# Tuning an antibody against a biotinyl-binding domain

The target is the biotinyl-binding domain of the biotin carboxyl carrier protein of acetyl-CoA carboxylase from Porphyra purpurea.

Target sequence: YATIVSPMVGTFYHSPAPGEKIFVQVGDIVKCNQTVCIIEAMKLMNEIEAEIEGIIIEILVKNGDIVDCGQALMKVE

Starting antibody Fv, numbered sequentially along each chain: VH: QVQLVQSGAEVKKPGSSVKVSCKASGYTSTLYVAHWVRQAPGQGLEWIGVIDTEDDYRAYNQKFKGRATITADKSTSTAYMELSSLRSEDTAVYYCARNDYEDDKSSGNFAVWGQGTLVTVSS VL: QIQLTQSPSSLSASVGDRVTITCSASSSVKLNYWYQQKPGKAPKAWIYKASNLHSGVPSRFSGSGSGTDYTLTISSLQPEDFATYYCQQAAVDYVTFGGGTKVEIK

Computed backbone of the complex, before any changes:
């Protein structure tokens, strides 16, 4: 299986705002160019798109976590 | 049919604390998300914070950070908001609210609201 | 944090008038919502994601806008539209409301 990684240092968010529907959850089918999370860096909201298709089998980070560049965010099979 | 039912009105003295409850019913699952919003008499709406019990997430309006504590009890589908060090300017109606994930056409951030709880802070 | 300026703070208009309420954010946002509140009642969800009417909202209401500037329009004001209208916007970790616009019928 493959991983979706963060392209930058920032804060991981699973939805566009508190209490809004999350972008993806375990068991969801994702398609290329589908938004799967937001990484906030320097007050900019960067939508992260899937570059692969498959099923989300694991989400490795929690809402509000600080992530590093290259850090794995999700596993896709 | 989903409903949010809040605890009754309270009268408090300055310096004390208040804890407001919000019970969810009519949902097919336990309460996962609850927002809190307040409205002082004659004033607008003011967001206090949110809890999401699925991944232990909380966020607060910075104005209330340090004074507001939002918790939940999943076994009773009840959220709580506690505000400490009360002042007269904390007199307001306190609302709980959540979005409506059961209807994609109604995917607004605060689709379902509780009836409100009046908290009066007086000397 | 995002600051919202809602204009006007109040207005009076006659039945049948076109009414426009504006909401301006201090920075660009993608999530804009509107609520109607009548005295003594909890707010009601009215418009979601800038332009979509909630179920049961009359078609005389519309929403538009993008970036920093959003509007709510009532094409032909009715007596039951007497209420206060709030815009709401959100960022990934907080929510904010406009100051409200009280609509009064002459």
């Amino acid at each position: 299986y493959a991983t979706i990684v963060s392209p930058m240092v920032g804060t991981f968010y699973h939805s566009p705002a508190p209490g809004e529907k999350i972008f993806v959850q375990v068991g969801d089918i994702v398609k290329c160019n589908q938004t799967v999370c937001i990484i906030e860096a320097m007050k900019l909201m960067n939508e992260i798109e899937a570059e692969i298709e498959g099923i989300i089998i694991e989400i490795l980070v929690k809402n509000g976590d600080i992530v590093d560049c290259g850090q794995a965010l999700m596993k896709v099979e | 049919q989903v409903q949010l039912v809040q605890s009754g009105a309270e009268v408090k003295k300055p310096g004390s604390s208040v804890k407001v409850s919000c019970k969810a019913s009519g949902y097919t699952s336990t309460l996962y998300v609850a927002h809190w919003v307040r409205q002082a008499p004659g004033q607008g709406l003011e967001w206090i914070g949110v809890i999401d019990t699925e991944d232990d997430y909380r966020a607060y309006n910075q104005k209330f950070k340090g004074r507001a504590t939002i918790t939940a009890d999943k076994s009773t589908s009840t959220a709580y908001m506690e505000l400490s060090s009360l002042r007269s300017e904390d007199t307001a109606v306190y609302y709980c609210a959540r979005n409506d994930y059961e209807d994609d056409k109604s995917s607004g951030n605060f689709a379902v609201w509780g009836q409100g709880t009046l908290v009066t802070v007086s000397s | 944090q995002i600051q919202l300026t809602q204009s006007p703070s109040s207005l009076s208009a006659s039945v049948g008038d076109r009414v426009t309420i504006t909401c301006s954010a201090s920075s660009s946002v993608k999530l804009n919502y509107w609520y109607q509140q009548k005295p003594g009642k909890a707010p009601k969800a009215w418009i979601y994601k800038a332009s979509n009417l909630h179920s049961g909202v009359p078609s005389r209401f519309s929403g538009s806008g993008s970036g920093t500037d959003y509007t709510l329009t009532i094409s032909s004001l009715q007596p039951e539209d007497f209420a206060t209208y709030y815009c709401q916007q959100a960022a990934v970790d907080y929510v904010t409301f406009g100051g409200g616009t009280k609509v009064e019928i002459k």

All structures and outcomes here are computed predictions, and none has been measured.

## Mutant 1

Q: What does heavy-chain Ser106Pro + light-chain Val92Pro + Val95Phe do to the starting design?

A: It is predicted to weaken binding greatly. Of the replaced residues, only light-chain Val92 has steady contacts, resting on a hydrophobic patch formed by target Tyr13, Pro16, Ile38 and Met45. The mutant cannot be placed reliably on the target, so the cause stays open, and the starting design remains the parent sequence.

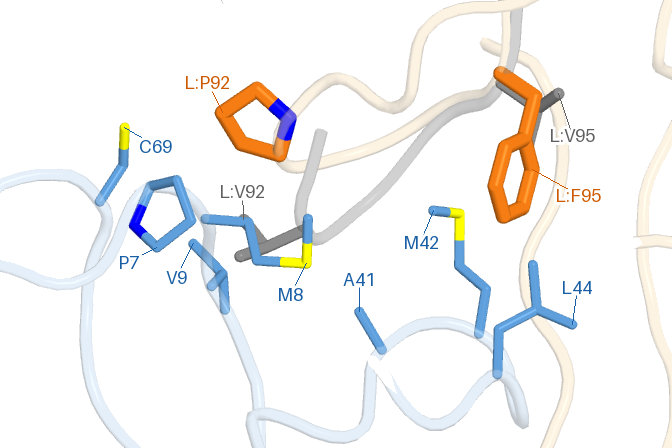
Light-chain Val92Pro + Val95Phe near target Met8, Val9 and Met42, with the parent overlaid on the new pose (old side chains gray, new ones orange, target residues blue). Only one of the repeated predictions is pictured each time, with dashes for its possible hydrogen bonds; the text follows the consensus of the predictions, so the two can differ.

## Mutant 2

Q: How does heavy-chain Val33Thr + Asp100Tyr + Tyr101Lys fare?

A: This set is predicted to weaken binding sharply. In the parent sequence, heavy-chain Val33 touches target Gly19, and heavy-chain Tyr101 lies against target Glu20 and Lys21. Both contacts may suffer, but the new pose is too uncertain to tell.

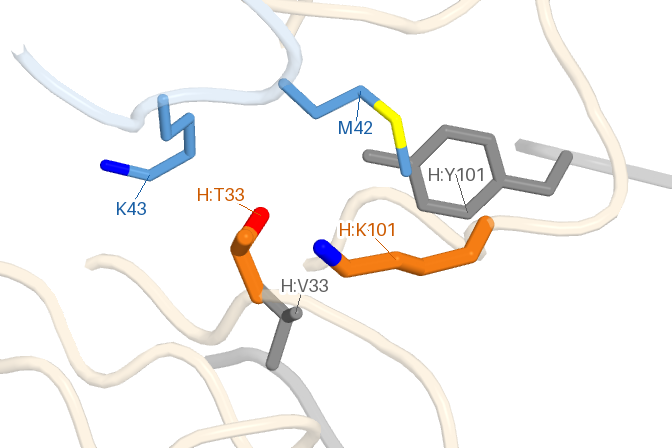
Heavy-chain Tyr101Lys + Val33Thr near target Met42 and Lys43, with the parent overlaid.

## Mutant 3

Q: What follows from light-chain Tyr33Leu + Ala91Trp + Val92Tyr + Asp93Val?

A: Binding is predicted to weaken. Leucine cannot make the hydrogen bond that light-chain Tyr33 gives target Glu20, and two new aromatic rings might crowd the third light-chain loop. With no dependable pose, both explanations are inferences.

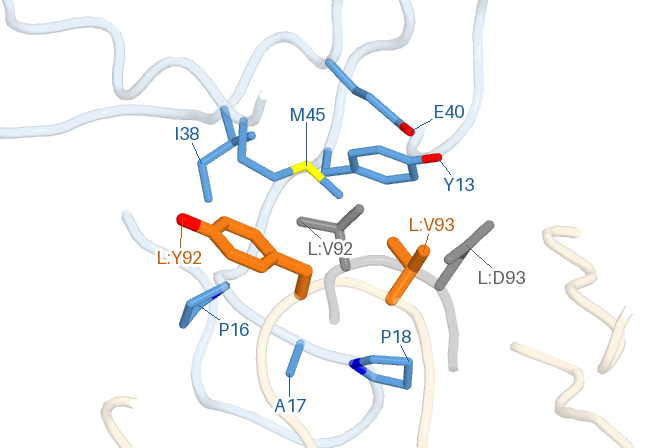
Light-chain Val92Tyr + Asp93Val with target Tyr13, Pro16, Ile38, Glu40 and Met45.

## Mutant 4

Q: What about heavy-chain Tyr101Arg + light-chain Tyr33Lys + Val92Tyr?

A: These substitutions are predicted to weaken binding. Two tyrosines that contact target Glu20 become positively charged, which looks complementary on paper, yet no convincing complex emerges. As in mutant 3, the extra bulk at light-chain 92 could also matter.

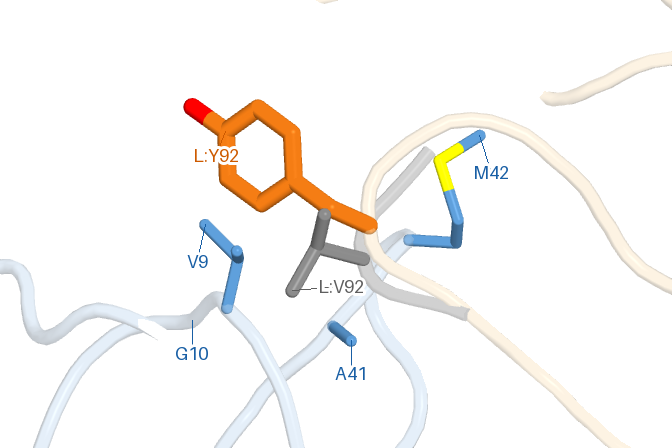
Light-chain Val92Tyr near target Val9, Gly10, Ala41 and Met42, with the parent overlaid.

## Mutant 5

Q: Where does light-chain Ala91Met + Asp93Ser + Tyr94Asp lead?

A: Predicted binding is essentially unchanged, so the parent sequence stays. Serine keeps the contact with target Tyr13 and removes a negative charge near target Glu40, while the other two positions only graze the target. Heavy-chain Asn99 loses its hydrogen bond to the target backbone as heavy-chain Asn109 gains one, so gains and losses may cancel.

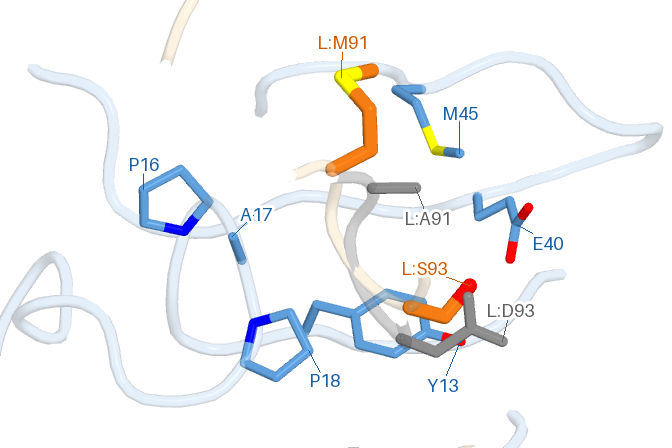
Light-chain Asp93Ser + Ala91Met with target Tyr13, Pro16, Pro18, Glu40 and Met45.

## Mutant 6

Q: What is the effect of heavy-chain Tyr57Phe + Ser106Pro + light-chain Ala91Thr?

A: It is predicted to strengthen binding slightly, and this mutant becomes the parent sequence. Heavy-chain Phe57 keeps the contacts with target Asn63 and Gly64 and adds target Tyr13, perhaps because the ring settles differently without its hydroxyl. The proline makes no lasting contact and the threonine only brushes the surface, though neither can be ruled out as a contributor.

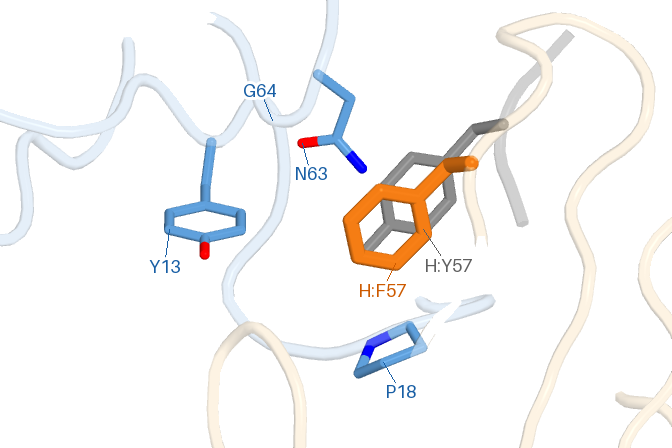
Heavy-chain Tyr57Phe with target Tyr13, Pro18, Asn63 and Gly64.

## Mutant 7

Q: How does this parent sequence respond to heavy-chain Gly108Ala + light-chain Val92Pro + Val95Phe?

A: Its binding is predicted to weaken greatly. Light-chain Val92 in the parent sequence shares a backbone hydrogen bond with target Pro16, and proline has no amide hydrogen to donate. The other two positions start without steady contacts. The mutant has no trustworthy pose, however, so that bond cannot be assumed to explain the result.

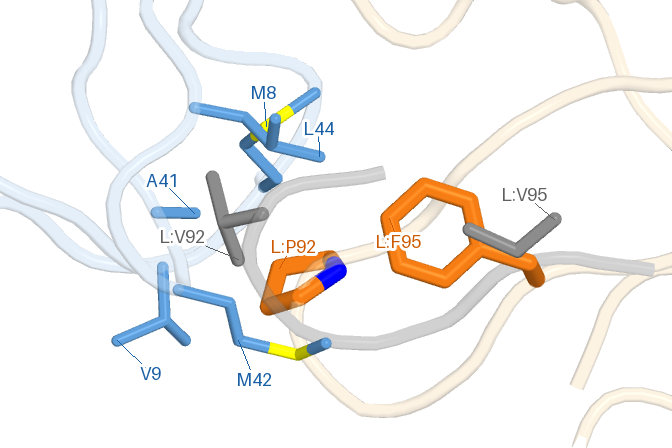
Light-chain Val92Pro + Val95Phe near target Met8, Val9 and Met42, with the parent overlaid.

## Mutant 8

Q: What comes of heavy-chain His35Phe + Asp55His + Asn99Thr + light-chain Tyr33Arg?

A: The prediction is that binding probably weakens. The arginine turns a hydrogen bond with target Glu20 into a salt bridge, and heavy-chain His55 meets target His14. But heavy-chain 35 lets go of target Pro18, and heavy-chain 99 loses its hydrogen bond to target Gly19. These losses may outweigh the gains, which include a salt bridge from heavy-chain Lys105 to target Asp28.

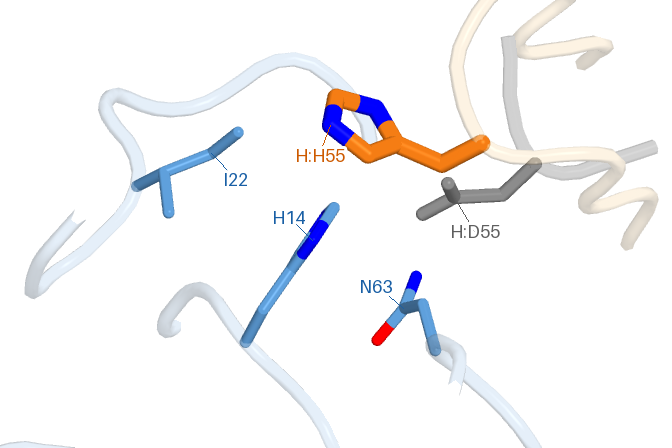
Heavy-chain Asp55His with target His14, Ile22 and Asn63.

## Mutant 9

Q: What happens with heavy-chain Leu31Asp + Tyr101Glu + Asn109Ile?

A: The trio is predicted to weaken binding severely, leaving the pose unresolved. Contacts explain little, since in the current parent sequence the first two positions have no steady partner and heavy-chain Asn109 only skims target Pro18 and Glu20.

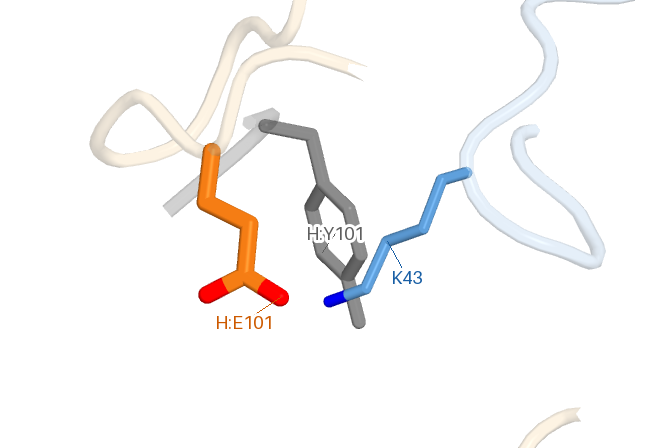
Heavy-chain Tyr101Glu near target Lys43, with the parent overlaid.

## Mutant 10

Q: And with heavy-chain Asp55Asn + Phe57Tyr + Asn99Leu + Asn109Ile?

A: Binding is again predicted to weaken greatly, with no reliable pose. Leucine cannot reproduce the hydrogen bond from heavy-chain Asn99 to the backbone of target Gly19. Heavy-chain Asn109Ile, shared with mutant 9, is another suspect.

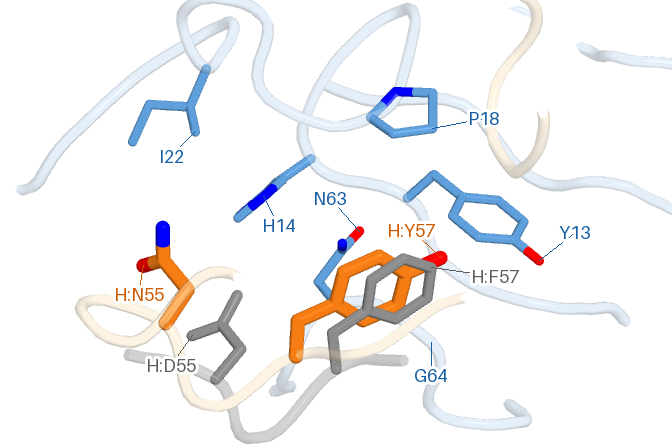
Heavy-chain Phe57Tyr + Asp55Asn with target Tyr13, His14, Asn63 and Gly64.

## Mutant 11

Q: What should we expect from heavy-chain Asn99His + light-chain Lys30Arg + Asp93Tyr?

A: Together they are predicted to weaken binding. The original residues respectively hydrogen-bond to target Gly19, form a salt bridge with target Glu47 and lean on target Tyr13. Each replacement is larger and may fit less well, but the modelled complex is too doubtful to confirm that.

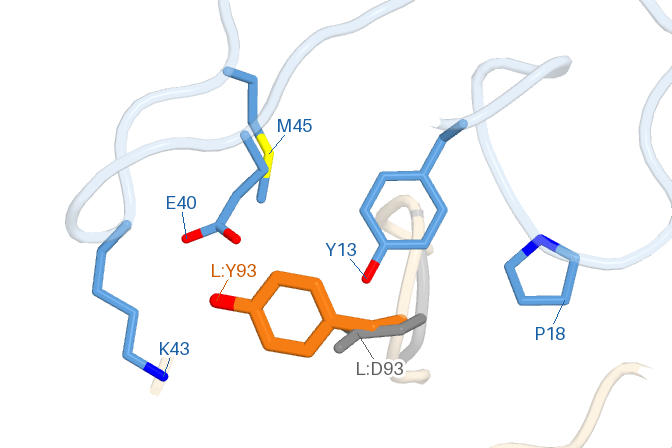
Light-chain Asp93Tyr with target Tyr13, Pro18, Glu40, Lys43 and Met45.

## Mutant 12

Q: How does heavy-chain Asp55Tyr + light-chain Lys30Arg + Thr91Phe compare with the parent sequence?

A: It is predicted to weaken binding by a wide margin. Light-chain Thr91 sits at the edge of target Pro16, Ala17, Pro18 and Met45, where a rigid ring might fit less easily than the flexible methionine of mutant 5. No credible pose is available to test that idea.

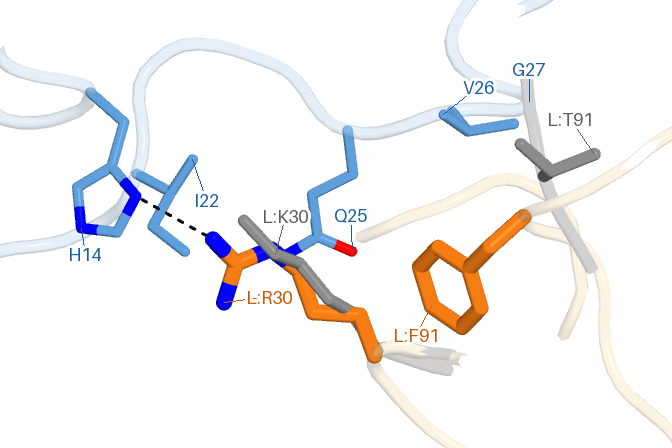
Light-chain Thr91Phe + Lys30Arg near target His14, Ile22 and Gln25, with the parent overlaid.

## Mutant 13

Q: What results from heavy-chain Phe57Tyr + light-chain Thr91Gly + Asp93Ser?

A: Binding is predicted to stay about level, and the parent sequence is kept. Heavy-chain 57 loses target Tyr13, while light-chain Lys49 gains a salt bridge with target Glu20, possibly in compensation. The hydrogen bond to target Gly19 passes from heavy-chain Asn99 to heavy-chain Asn109.

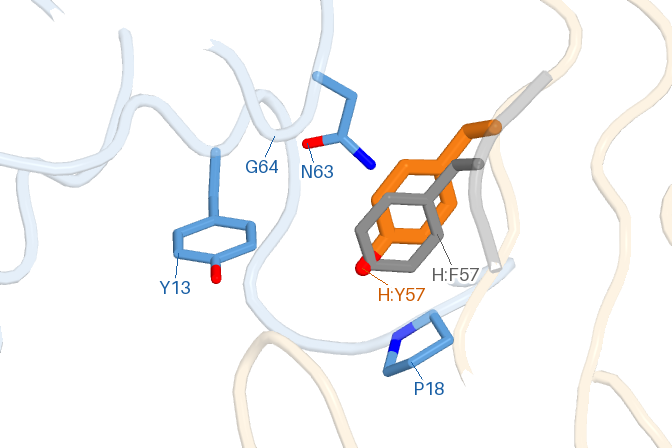
Heavy-chain Phe57Tyr with target Tyr13, Pro18, Asn63 and Gly64.

## Mutant 14

Q: What does heavy-chain Asp55Thr + Tyr101Asn + light-chain Asp93Ser bring?

A: No appreciable change in binding is predicted, and nothing is carried forward. Heavy-chain Thr55 takes over target Asn63 from heavy-chain Phe57, and the serine still touches target Tyr13. Target Glu20 trades its contact with light-chain Leu31 for a salt bridge with light-chain Lys49, so contacts seem mostly to be redistributed.

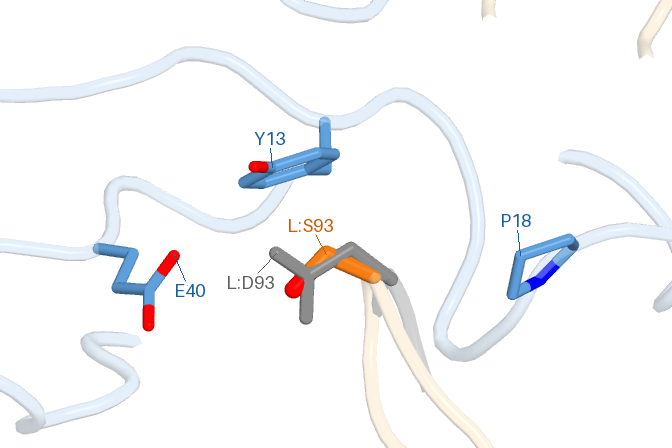
Light-chain Asp93Ser with target Tyr13, Pro18 and Glu40.

## Mutant 15

Q: How does heavy-chain Val33Leu + Phe57Asn + Asn109Ile + light-chain Leu31Thr turn out?

A: This combination is predicted to weaken binding drastically, and its placement is uncertain. It removes the ring that covers target Tyr13, Asn63 and Gly64, along with the leucine against target Pro16 and Glu20. Lost packing is a plausible cause, although heavy-chain Asn109Ile is present once more.

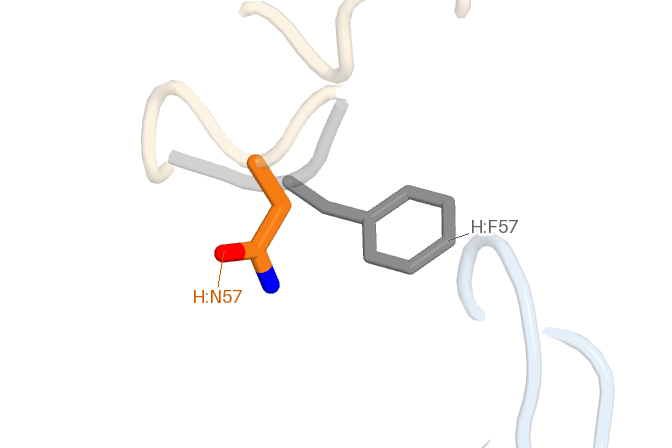
Heavy-chain Phe57Asn with the parent overlaid and no target residue near enough to draw.

## Mutant 16

Q: What happens with heavy-chain Gly108Ala + light-chain Val92Pro + Asp93Thr + Val95Phe?

A: The set is predicted to strengthen binding greatly and gives the new parent sequence. Heavy-chain Ala108 now lies against target Gly19 and Glu20, hydrogen-bonding to the latter through its backbone. Light-chain Phe95 reaches target Ala17 and Pro18, while light-chain Pro92 holds the hydrophobic patch without valine's backbone bond. Heavy-chain Val33 and Phe57 also close around target Pro18, and light-chain Lys49 pairs with target Glu20.

Only light-chain Asp93Thr separates this from mutant 7, so it is decisive in this combination. Like aspartate, threonine touches target Tyr13, but being neutral and branched it may help the remodelled loop settle. Removing the charge may not suffice, since the mutants with serine there show no gain.

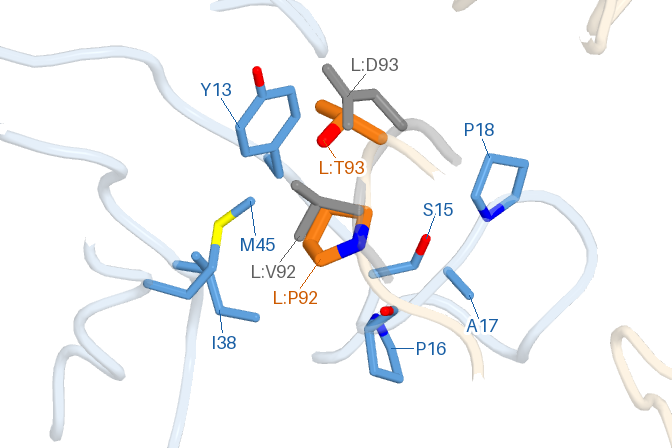
Light-chain Val92Pro + Asp93Thr with target Tyr13, Pro16, Pro18, Ile38 and Met45.

## Mutant 17

Q: Where does heavy-chain Thr53Pro + Glu54Tyr + Ala108Ser + light-chain Tyr94Asp take the design?

A: Predicted binding hardly moves, so the parent sequence stands. Heavy-chain Tyr54 finds target His14 and Ile22, and heavy-chain Asp55 engages target Lys62 and Asn63. Apparently offsetting this, heavy-chain 108 loses its contacts and light-chain Lys30 its salt bridge with target Glu47.

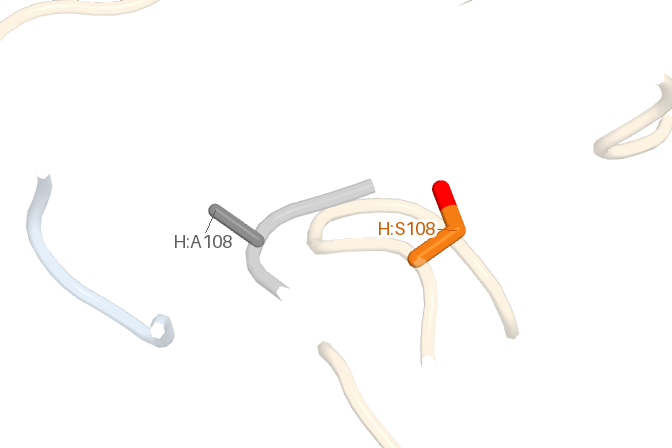
Heavy-chain Ala108Ser with the parent overlaid and no target residue within drawing range.

## Mutant 18

Q: What is the result of heavy-chain Leu31Asp + Ala108Ser + light-chain Pro92Val?

A: Binding is predicted to weaken steeply. Valine restores the backbone bond to target Pro16, yet heavy-chain Ser108 disengages, heavy-chain Val33 leaves target Pro18, and heavy-chain Phe57 leaves target Asn63 and Gly64. Proline's rigidity may help align this interface, though the new aspartate could also matter despite having no steady contact.

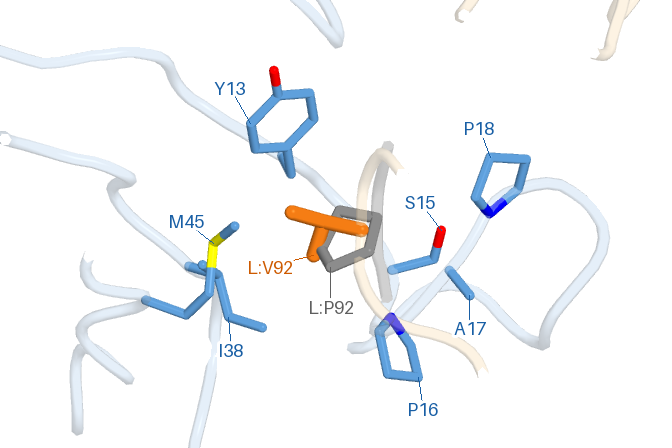
Light-chain Pro92Val with target Tyr13, Pro16, Ile38 and Met45.

## Mutant 19

Q: What about heavy-chain Ser29Phe + Val33Thr + Ala108Ser?

A: These substitutions are predicted to strengthen binding and are kept. Heavy-chain Ser108 retains alanine's contacts, and its hydroxyl adds a hydrogen bond to target Glu20. The threonine keeps target Pro18 but gives up target Gly19, and the phenylalanine finds no steady partner. Heavy-chain Lys105 and Pro106 settle against target Lys21 and Glu20, respectively. The same serine makes no lasting contact in mutants 17 and 18, so any benefit seems to depend on context.

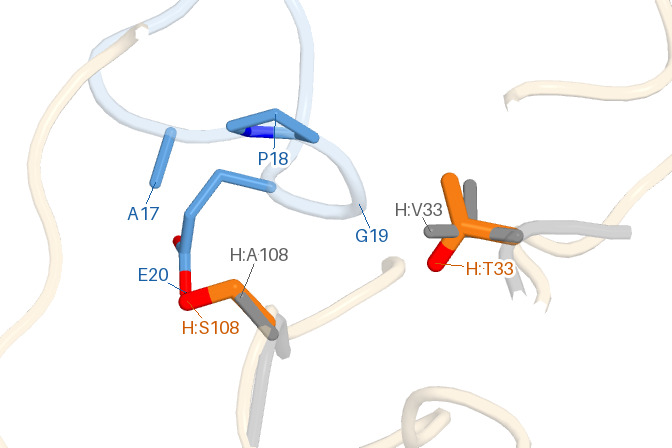
Heavy-chain Ala108Ser + Val33Thr with target Ala17, Pro18, Gly19 and Glu20.

## What the target asks of a binder

Mutant 19 is the best design overall, predicted to bind far more strongly than the start. It carries heavy-chain Ser29Phe + Val33Thr + Tyr57Phe + Ser106Pro + Gly108Ser and light-chain Ala91Thr + Val92Pro + Asp93Thr + Val95Phe.

Final sequence: VH: QVQLVQSGAEVKKPGSSVKVSCKASGYTFTLYTAHWVRQAPGQGLEWIGVIDTEDDFRAYNQKFKGRATITADKSTSTAYMELSSLRSEDTAVYYCARNDYEDDKPSSNFAVWGQGTLVTVSS VL: QIQLTQSPSSLSASVGDRVTITCSASSSVKLNYWYQQKPGKAPKAWIYKASNLHSGVPSRFSGSGSGTDYTLTISSLQPEDFATYYCQQATPTYFTFGGGTKVEIK

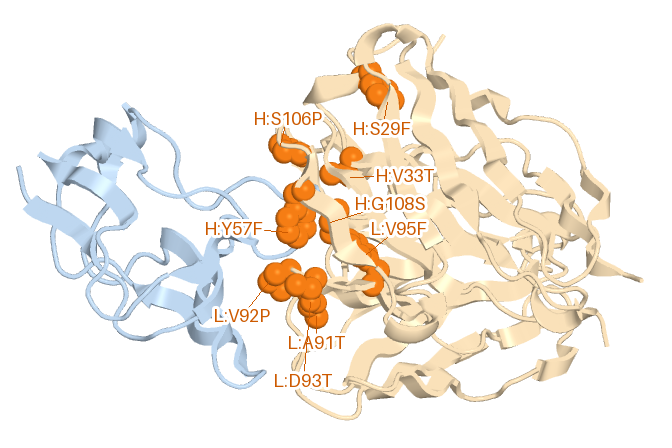
The whole final complex, with the target pale blue, the binder pale orange and side chains that differ from the start as orange spheres.

The predictions favor a binder that wraps the target loop from Pro16 to Lys21. Target Pro18 takes nonpolar packing from the compact heavy-chain Thr33 and Val50 and from the rings of heavy-chain Phe57 and light-chain Phe95. Target Gly19 and Glu20 take polar partners: hydrogen bonds from heavy-chain Asn99, Ser107 and Ser108 and light-chain Tyr33, and a salt bridge from light-chain Lys49. Heavy-chain Pro106 adds a backbone bond to target Lys21, and light-chain Leu31 covers target Pro16.

At the patch formed by target Tyr13, Pro16, Ile38 and Met45, the favored arrangement is a rigid light-chain Pro92 beside a neutral Thr93. Light-chain Lys30 supplies a positive charge for target Glu47.

The predictions argue against keeping light-chain Asp93 alongside Pro92 and Phe95. They also disfavor mutants with aromatics at light-chain 91 or 92, replacements for light-chain Tyr33, or isoleucine at heavy-chain 109, although none of these is tested alone. Above all, they favor treating neighboring loop residues as a unit, since one substitution can reverse the outcome of a whole set.